Fitting a nanobody to a CBS domain-containing protein

An exposed aromatic ring with charged groups nearby poses a chemical problem. A binder has to shield the greasy surface from water, while any polar group it buries along the way needs a new partner. Such a site occurs on our target, a CBS domain-containing protein from Bacteriovoracales, and the binder is a nanobody. In this document, structures and effects on binding are inferred by computation, not observed in experiments.

Target sequence: MENMTANMYVISNLTFLAPESTVFDAYERMKRDQIHHIPVVANGEAIGIISDRDLQFVTLAGNSQNIKCKDIMTEAPVIVDTTTPLTDVADLMIGKKVNSVLINNSEGKVVGIFTSTDALKLLATQK

Starting nanobody: QVQLQESGGGLVQAGGSLRLSCAASGNIRLIANRGWYRQAPGKEREFVAAILRGGITLYADSVKGRFTISRDNAKNTVYLQMNSLKPEDTAVYYCASGGGLYWGQGTQVTVSS

Predicted complex (target, then binder):
Amino acid sequence: MENMTANMYVISNLTFLAPESTVFDAYERMKRDQIHHIPVVANGEAIGIISDRDLQFVTLAGNSQNIKCKDIMTEAPVIVDTTTPLTDVADLMIGKKVNSVLINNSEGKVVGIFTSTDALKLLATQK
Amino acid sequence: QVQLQESGGGLVQAGGSLRLSCAASGNIRLIANRGWYRQAPGKEREFVAAILRGGITLYADSVKGRFTISRDNAKNTVYLQMNSLKPEDTAVYYCASGGGLYWGQGTQVTVSS
Repeated sequence: MENMTANMYVISNLTFLAPESTVFDAYERMKRDQIHHIPVVANGEAIGIISDRDLQFVTLAGNSQNIKCKDIMTEAPVIVDTTTPLTDVADLMIGKKVNSVLINNSEGKVVGIFTSTDALKLLATQK
Repeated sequence: QVQLQESGGGLVQAGGSLRLSCAASGNIRLIANRGWYRQAPGKEREFVAAILRGGITLYADSVKGRFTISRDNAKNTVYLQMNSLKPEDTAVYYCASGGGLYWGQGTQVTVSS
């Protein structure tokens, strides 16, 4: 585990949304890709994150095509670089009390995500 | 962990007003999107109103124009001002956070004719 870094969670086809994307777009992407969190990205940089729980109020009100991701997202996501050891990422998640962390490359572009579920899956495979 | 506590329910005559409050405590990141649902006897729980992180408000068609949701961030409290109440507004009103992940205990609103 000491040699494992955030680079392990860089994703070549990372699903993300623009801040101007609708909640309907977010809902469709989550359903299609079977994911529960999507970064909100502007100019390659992460500005927030949306969970499937955030969407329920908007979809129940019938406004999913009128409300934008920027209106419901959680701002100030925690970000690490690709070289950060996963043990340090986990410590950061505990200290900041967050369930997800975004991963930037050296150019400041978001290239991945690491979640509490990913941490549990990784631990389970280390038996 | 999030804890939600409703207050302000009661008995009111048709045409009257009530203001419900929902005080929240716990993880602030989980309480930014909050709303109200209601459930009348023998019916399914239905959406009433929500206030989103960005300040945008949402309303069910049945309450639009009569109910107003607002929040006081300093007190972590969301309010539902209910005006021009009708007998069909009679229900237990529940505060919710995270799209229904966390619920309050509910407060009874009864509108008499």

Residues are numbered sequentially along each chain, without antibody-specific numbering. At the start, the binder's N33, Y37, A50 and A96 surround the target's helical F57, and binder F47 lies against target L60 and A61. The binder's CDR2 loop reaches the target's I67 and its stretch from D71 to M73. Both chains have an R53, so watch which is meant. Each mutant is compared with the parent, meaning the best design so far.

The first mutant, R53H + G98K, is predicted to be advantageous. In CDR2, arginine hydrogen-bonded to the backbone of target M73; histidine instead bonds to target E75 and, backbone to backbone, to D71. In CDR3, glycine only grazed the target, whereas lysine forms a salt bridge with its D54. A positive charge suits that acidic neighbor, although this mutant cannot separate the two effects. It becomes the parent.

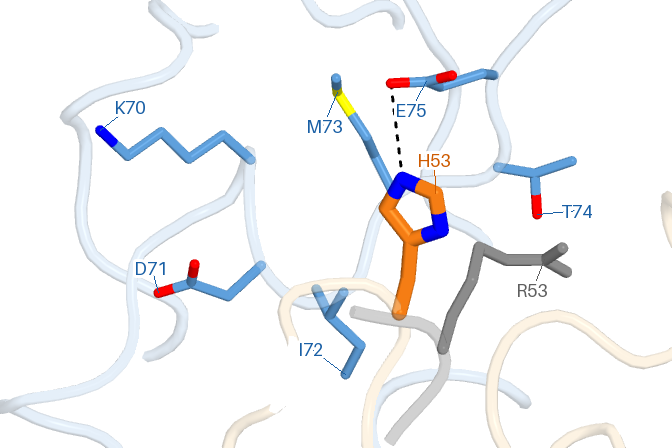
R53H beside target residues K70 to E75, with the old side chain gray, the new one orange and the target's residues blue. Throughout, dashed lines are the polar contacts of just the one model drawn; only those that persist from model to model count as bonds in the text.

N33T + R34Y + L101E is also predicted to be advantageous. In CDR1, threonine keeps the packing on target F57 and I72 but gives up asparagine's hydrogen bonds to D54 and the I72 backbone. Position 34 merely brushes F57 with either side chain. In CDR3, leucine lay against target R53, while glutamate sits near the like-charged D54. Binder L30 gains contact with target A76, but these contacts do not readily explain the gain. All three replacements are carried forward.

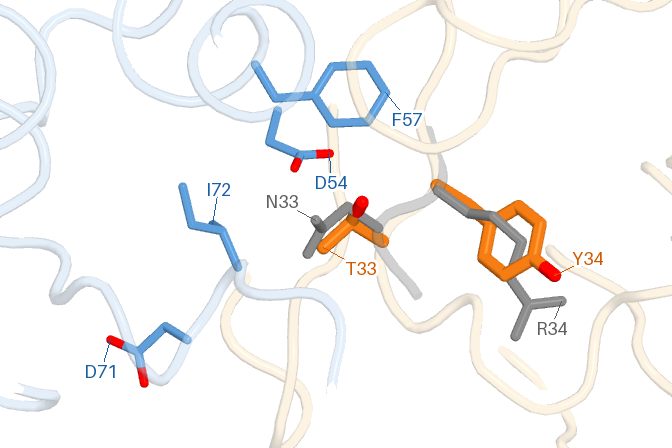
N33T and R34Y with target D54, F57, D71 and I72.

For S97W, the prediction is severe damage. This CDR3 serine has only a glancing contact with target F57, and with tryptophan no reliable complex emerges. The large ring system probably lacks room. The parent stays.

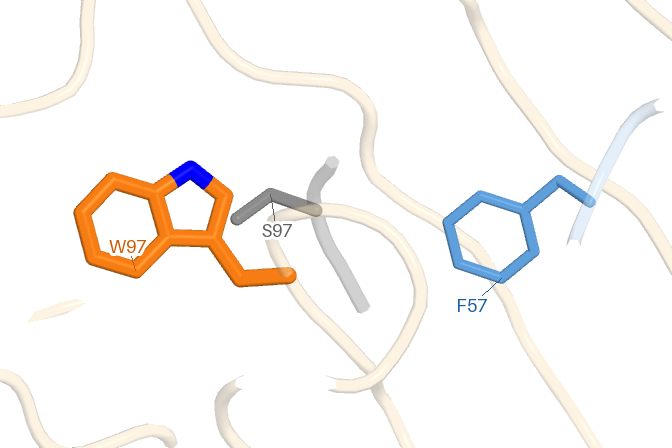
S97W with target F57.

T33I + G100F is predicted to be strongly damaging. Isoleucine packs on target F57 and I72 as threonine did, and the CDR3 phenylalanine reaches Q56, F57 and L60, where glycine made little contact. However, binder F47 loses target F57, L30 loses target A76, and Q1 loses target K97. Added bulk may shift the whole interface, and neither replacement is kept.

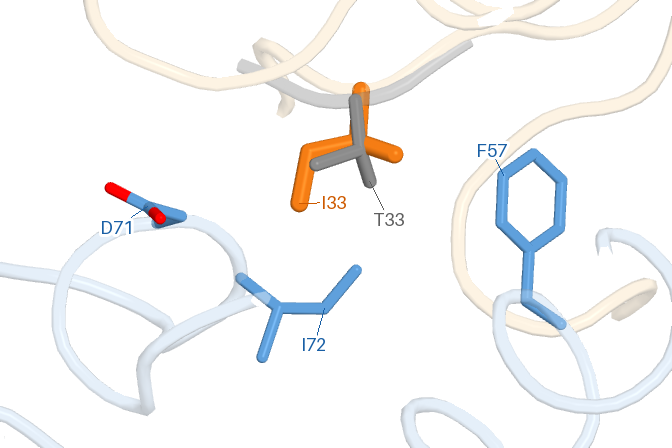
T33I with target F57, D71 and I72.

H53R, which restores the original residue, is predicted to be advantageous. Both residues bond to the backbones of target D71 and M73, but arginine adds a hydrogen bond to the K70 backbone and a salt bridge with E75. Its long, positive side chain, rich in hydrogen-bond donors, plausibly suits this cluster of oxygens. In hindsight, G98K may have supplied the first mutant's gain. This design becomes the parent.

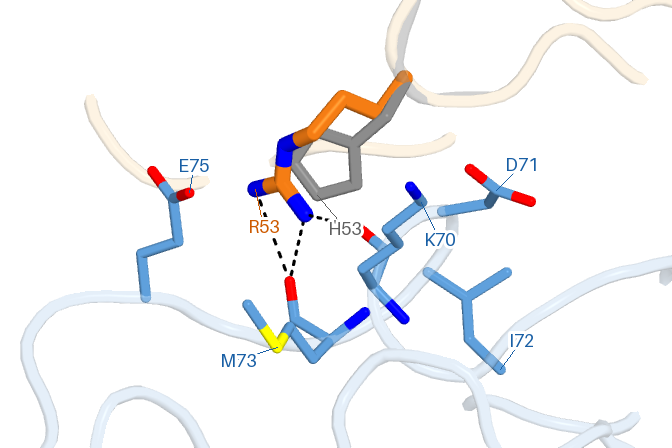
H53R with target K70, D71, I72, M73 and E75.

L58I is predicted to be very damaging. The CDR2 leucine packs on target V58, A61, N63 and I67; isoleucine trades I67 for F57. Binder G99 also loses its backbone bond to target Q56, and Q1 its contact with target K97. Since these residues are isomers, the likely cause is shape: isoleucine branches closer to the backbone. Leucine stays.

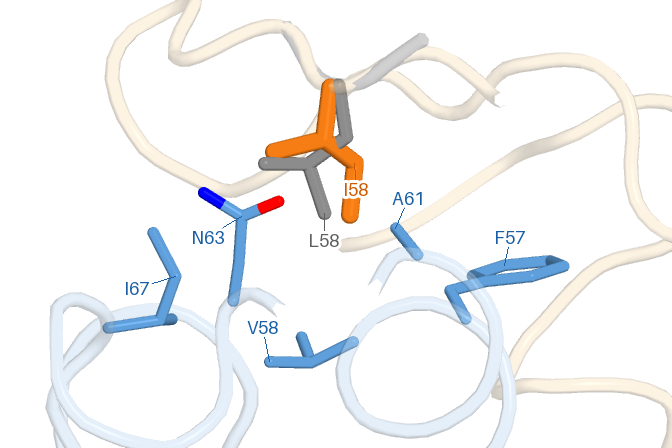
L58I with target F57, V58, A61, N63 and I67.

Heavy damage is predicted for A32L + R53K + K98R. Alanine skimmed target I72 and M73, whereas leucine finds no lasting contact. Lysine at 53 keeps the salt bridge to target E75 and the bond to M73, but loses the bonds to the K70 and D71 backbones. Arginine at 98 loses both the salt bridge to target D54 and the parent's hydrogen bond to T74. Preserving charge need not preserve geometry, though the blame cannot be divided. The parent stands.

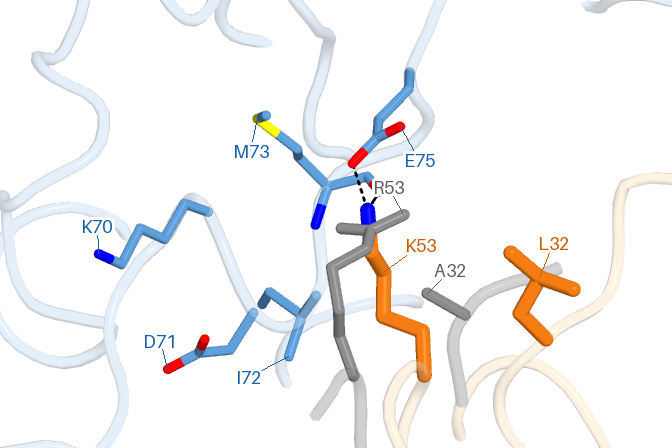
R53K and A32L with target K70, D71, I72, M73 and E75.

T33P + K98R + E101A is predicted to be severely damaging, and no dependable binding arrangement is found. In the parent, these positions pack on target F57 and I72, pair with D54, and rest against target R53, respectively. Proline could distort CDR1 while the other replacements disturb CDR3. None is retained.

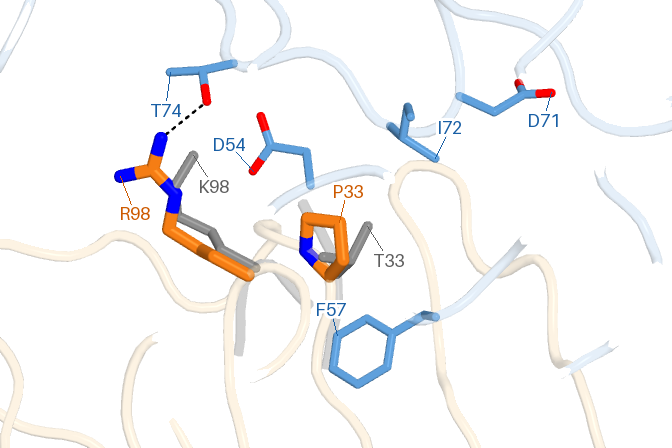
K98R and T33P with target D54, F57, D71, I72 and T74.

With R53G + G99Y, the predicted damage is again large, and the nanobody cannot be placed with confidence. Glycine removes the side chain that pairs with target E75. Tyrosine adds bulk where the CDR3 backbone bonds to target Q56. Either could be responsible, and both are dropped.

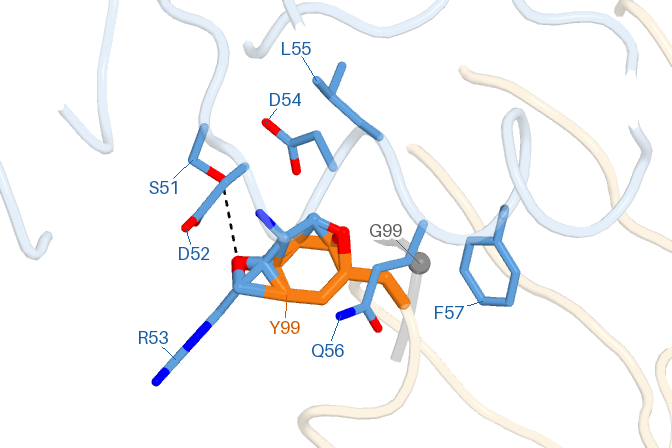
G99Y with target residues S51 to F57.

L30T + A32G + G35W, all in CDR1, is predicted to be highly damaging and leaves the docking uncertain. The first two replacements shrink side chains near target A76, I72 and M73. The third puts tryptophan at a glycine that just reaches target F57, perhaps crowding that ring. The parent is unchanged.

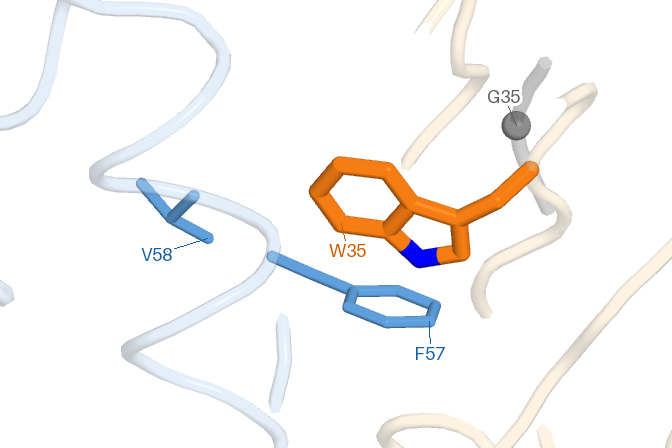
G35W with target F57 and V58.

R53P is predicted to do severe damage on its own, with no trustworthy complex to inspect. Proline cannot reproduce arginine's bonds to the target's K70 and M73 backbones or its pairing with E75. It also constrains a binder backbone that bonds to target D71, which may compound the loss. Arginine stays.

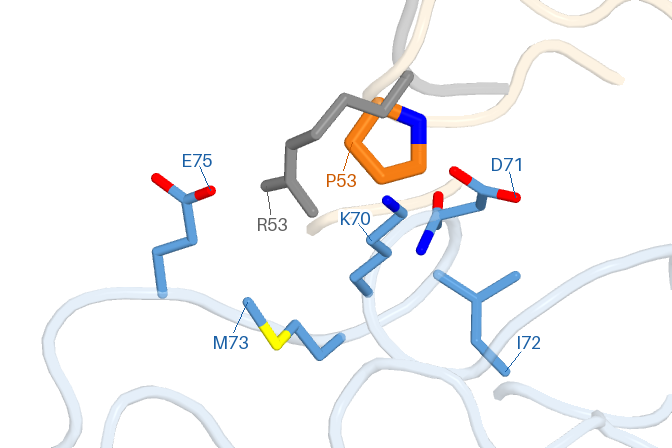
R53P with target K70, D71, I72, M73 and E75.

L30R + T33S + K98R is predicted to be strongly damaging. Arginine at 30 replaces packing on target A76 with packing on T74 and hydrogen bonds to the E75 and A76 backbones. Serine keeps target F57 but loses I72, and arginine at 98 keeps T74 but again loses the D54 salt bridge. The binder's bonds to target K70 and Q56 also disappear. The new peripheral bonds apparently do not repay these losses, so the parent remains.

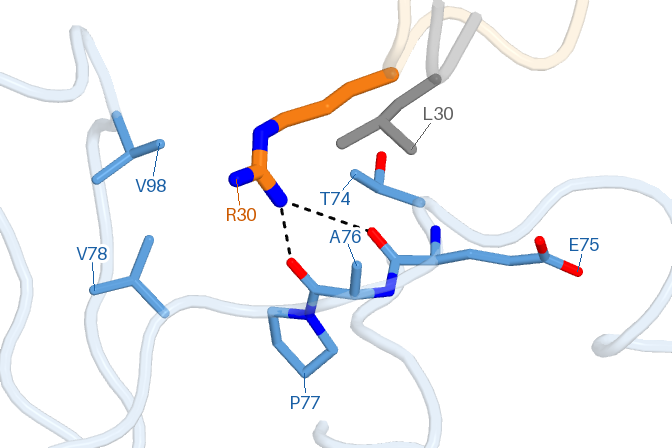
L30R with target residues T74 to V78 and V98.

The prediction for L58H + Y59I + K98Y is severe damage, without a well-defined complex. Histidine brings a polar ring to the largely nonpolar patch around target V58, A61 and I67, and tyrosine at 98 cannot form a salt bridge with target D54. Binder Y59 had no persistent target contact, so its part is unclear. All three are discarded.

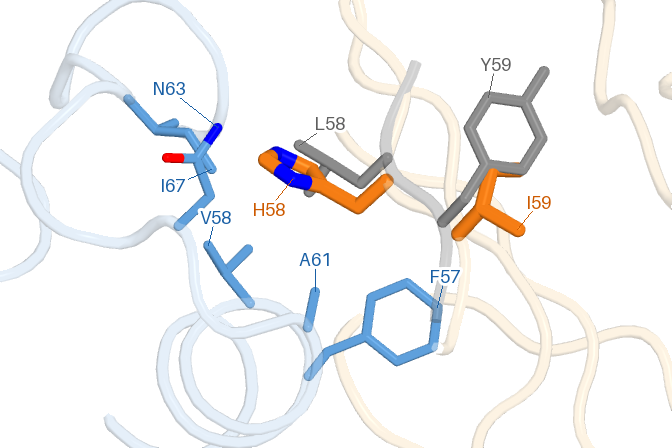
L58H and Y59I with target F57, V58, A61, N63 and I67.

R53Y is predicted to be very damaging, and its placement on the target is unresolved. Tyrosine has no positive charge for target E75 and is poorly equipped to bond to both the K70 and M73 backbones. Histidine was accommodated here earlier, so the larger ring may matter as well as the lost charge. The parent keeps arginine.

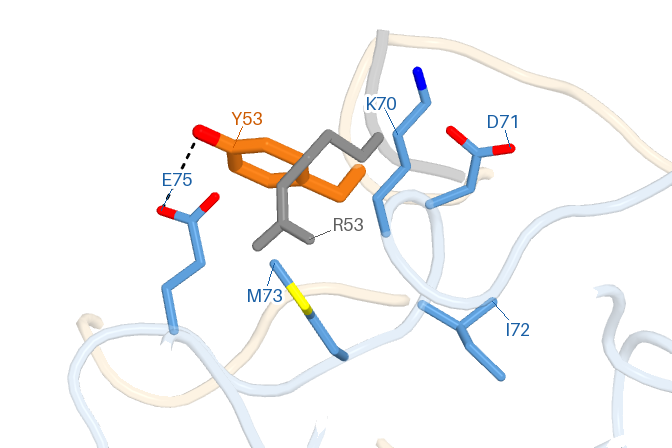
R53Y with target K70, D71, I72, M73 and E75.

T33N, a return to the starting residue, is predicted to be highly damaging. Asparagine packs on target F57 and I72, regains its bond to the I72 backbone, and comes with extra CDR2 contacts. Yet binder Q1, L30 and F47 lose target K97, A76 and F57, as they did with T33I + G100F. This single replacement shows that the predictions prefer threonine, perhaps because its compact shape lets the rest of the binder seat well. Threonine is retained.

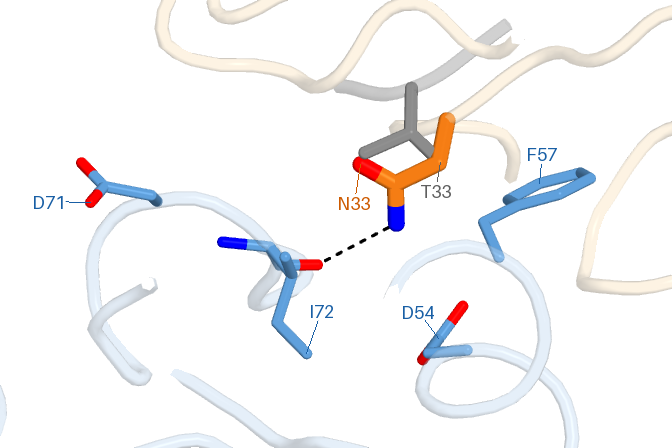
T33N with target D54, F57, D71 and I72.

Severe damage is predicted for A50D + L52H + G99S, which yields no convincing complex. In CDR2, alanine lay against target F57 and leucine against I67 and I72, so a charge and a polar ring now occupy hydrophobic contact positions. Burying them is probably costly, and serine may also disturb the backbone bond to target Q56. None is carried forward.

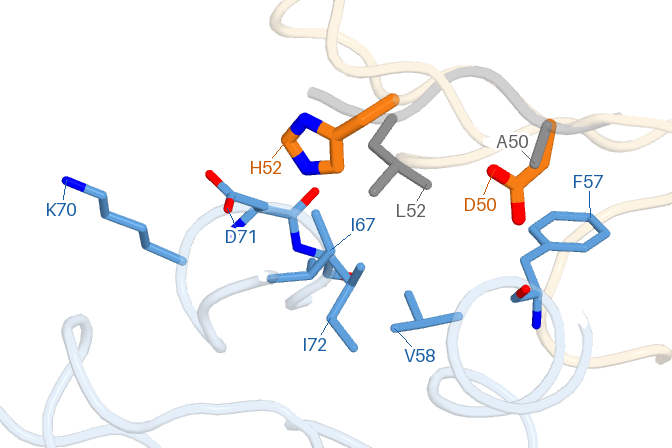
L52H and A50D, with the mutant laid onto the parent's pose, beside target F57, V58, I67, K70, D71 and I72.

A32P + T33P + K98R is predicted to be strongly damaging, with no secure placement on the target. Consecutive prolines could reshape CDR1 where it meets target F57 and I72, and the lysine that pairs with target D54 is gone. K98R has appeared only alongside other replacements, so its own cost is uncertain. The parent holds.

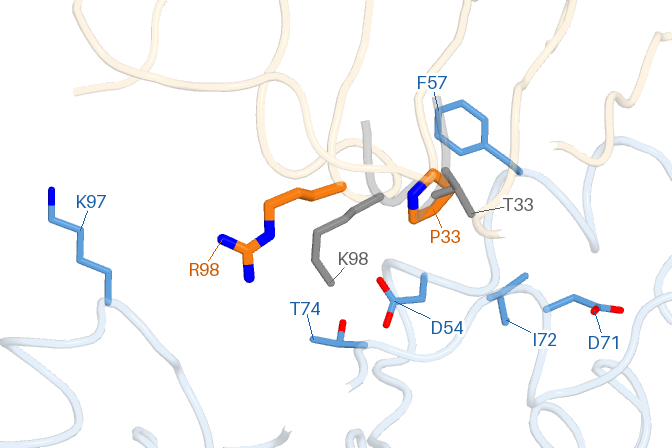
T33P and K98R with target D54, F57, D71, I72, T74 and K97.

T33M + Y34I + G35E is predicted to be heavily damaging, and again the complex is ill-defined. All three positions touched target F57, though 34 and 35 did so only lightly. A longer side chain at 33 and a charge at 35 could both be awkward beside that ring. The mutant is set aside.

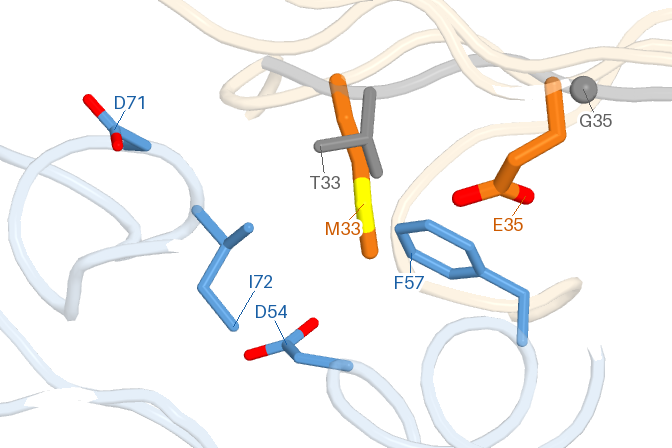
T33M and G35E with target D54, F57, D71 and I72.

For T33V + Y34H + G99S, the predicted damage is large, and no reliable docking is obtained. Valine nearly matches the shape of the threonine on target F57 and I72, and binder Y34 hardly meets the target. Serine could hinder the glycine's backbone bond to target Q56, but the contacts do not settle the cause. The parent is kept.

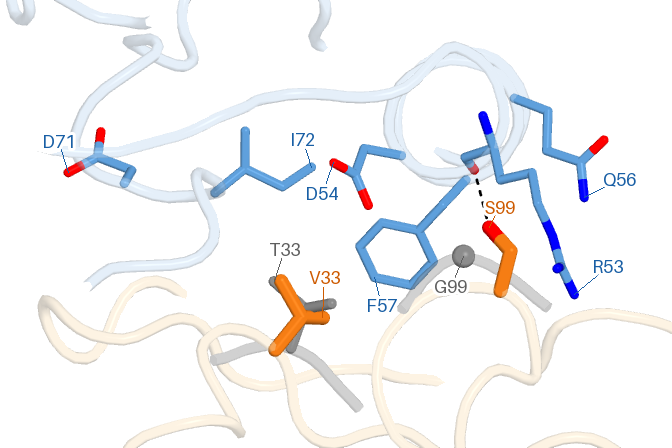
G99S and T33V with target R53, D54, Q56, F57, D71 and I72.

The best design is therefore the parent produced by H53R. It differs from the start by N33T + R34Y + G98K + L101E, has a confidently modelled interface, and is predicted to be far better than the starting nanobody.

Final nanobody: QVQLQESGGGLVQAGGSLRLSCAASGNIRLIATYGWYRQAPGKEREFVAAILRGGITLYADSVKGRFTISRDNAKNTVYLQMNSLKPEDTAVYYCASKGGEYWGQGTQVTVSS

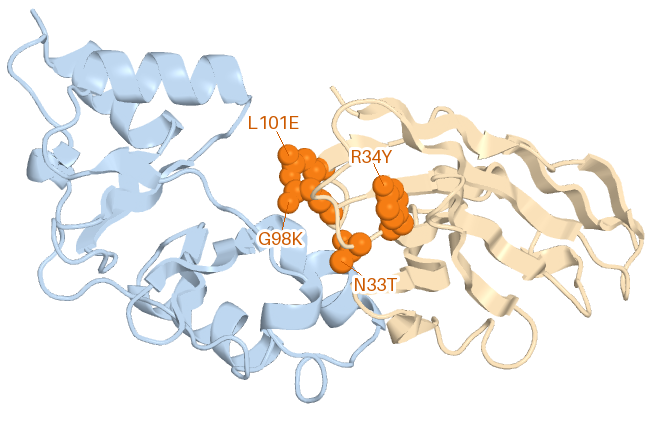
The whole final complex, with the target pale blue, the binder pale orange and the side chains that differ from the start as orange spheres.

For this target, the predictions favor a close, mostly nonpolar fit around its F57. The binder supplies this with aromatic Y37 and F47, small A50 and A96, and threonine at 33, which is preferred to asparagine. Binder L52 and L58 cover the neighboring patch containing target V58, I67 and I72, and at 58 even an isomer of leucine is disfavored.

At the acidic edges, the favored design uses particular positive side chains: arginine at binder position 53 for target E75 and the nearby backbone, and lysine at 98 for target D54. Glycine at 99 offers a backbone bond to target Q56, although the evidence at 98 and 99 comes only from combined replacements. Binder Y34 and E101 belong to the best design, but neither has a demonstrated benefit of its own.

The predictions argue against tryptophan at binder position 97 and against proline or tyrosine at 53. Less directly, they discourage bulk at the binder's glycines 35, 99 and 100, prolines in CDR1, and charged or polar groups at 50, 52 and 58. They favor preserving the whole arrangement over adding a local contact that unsettles it.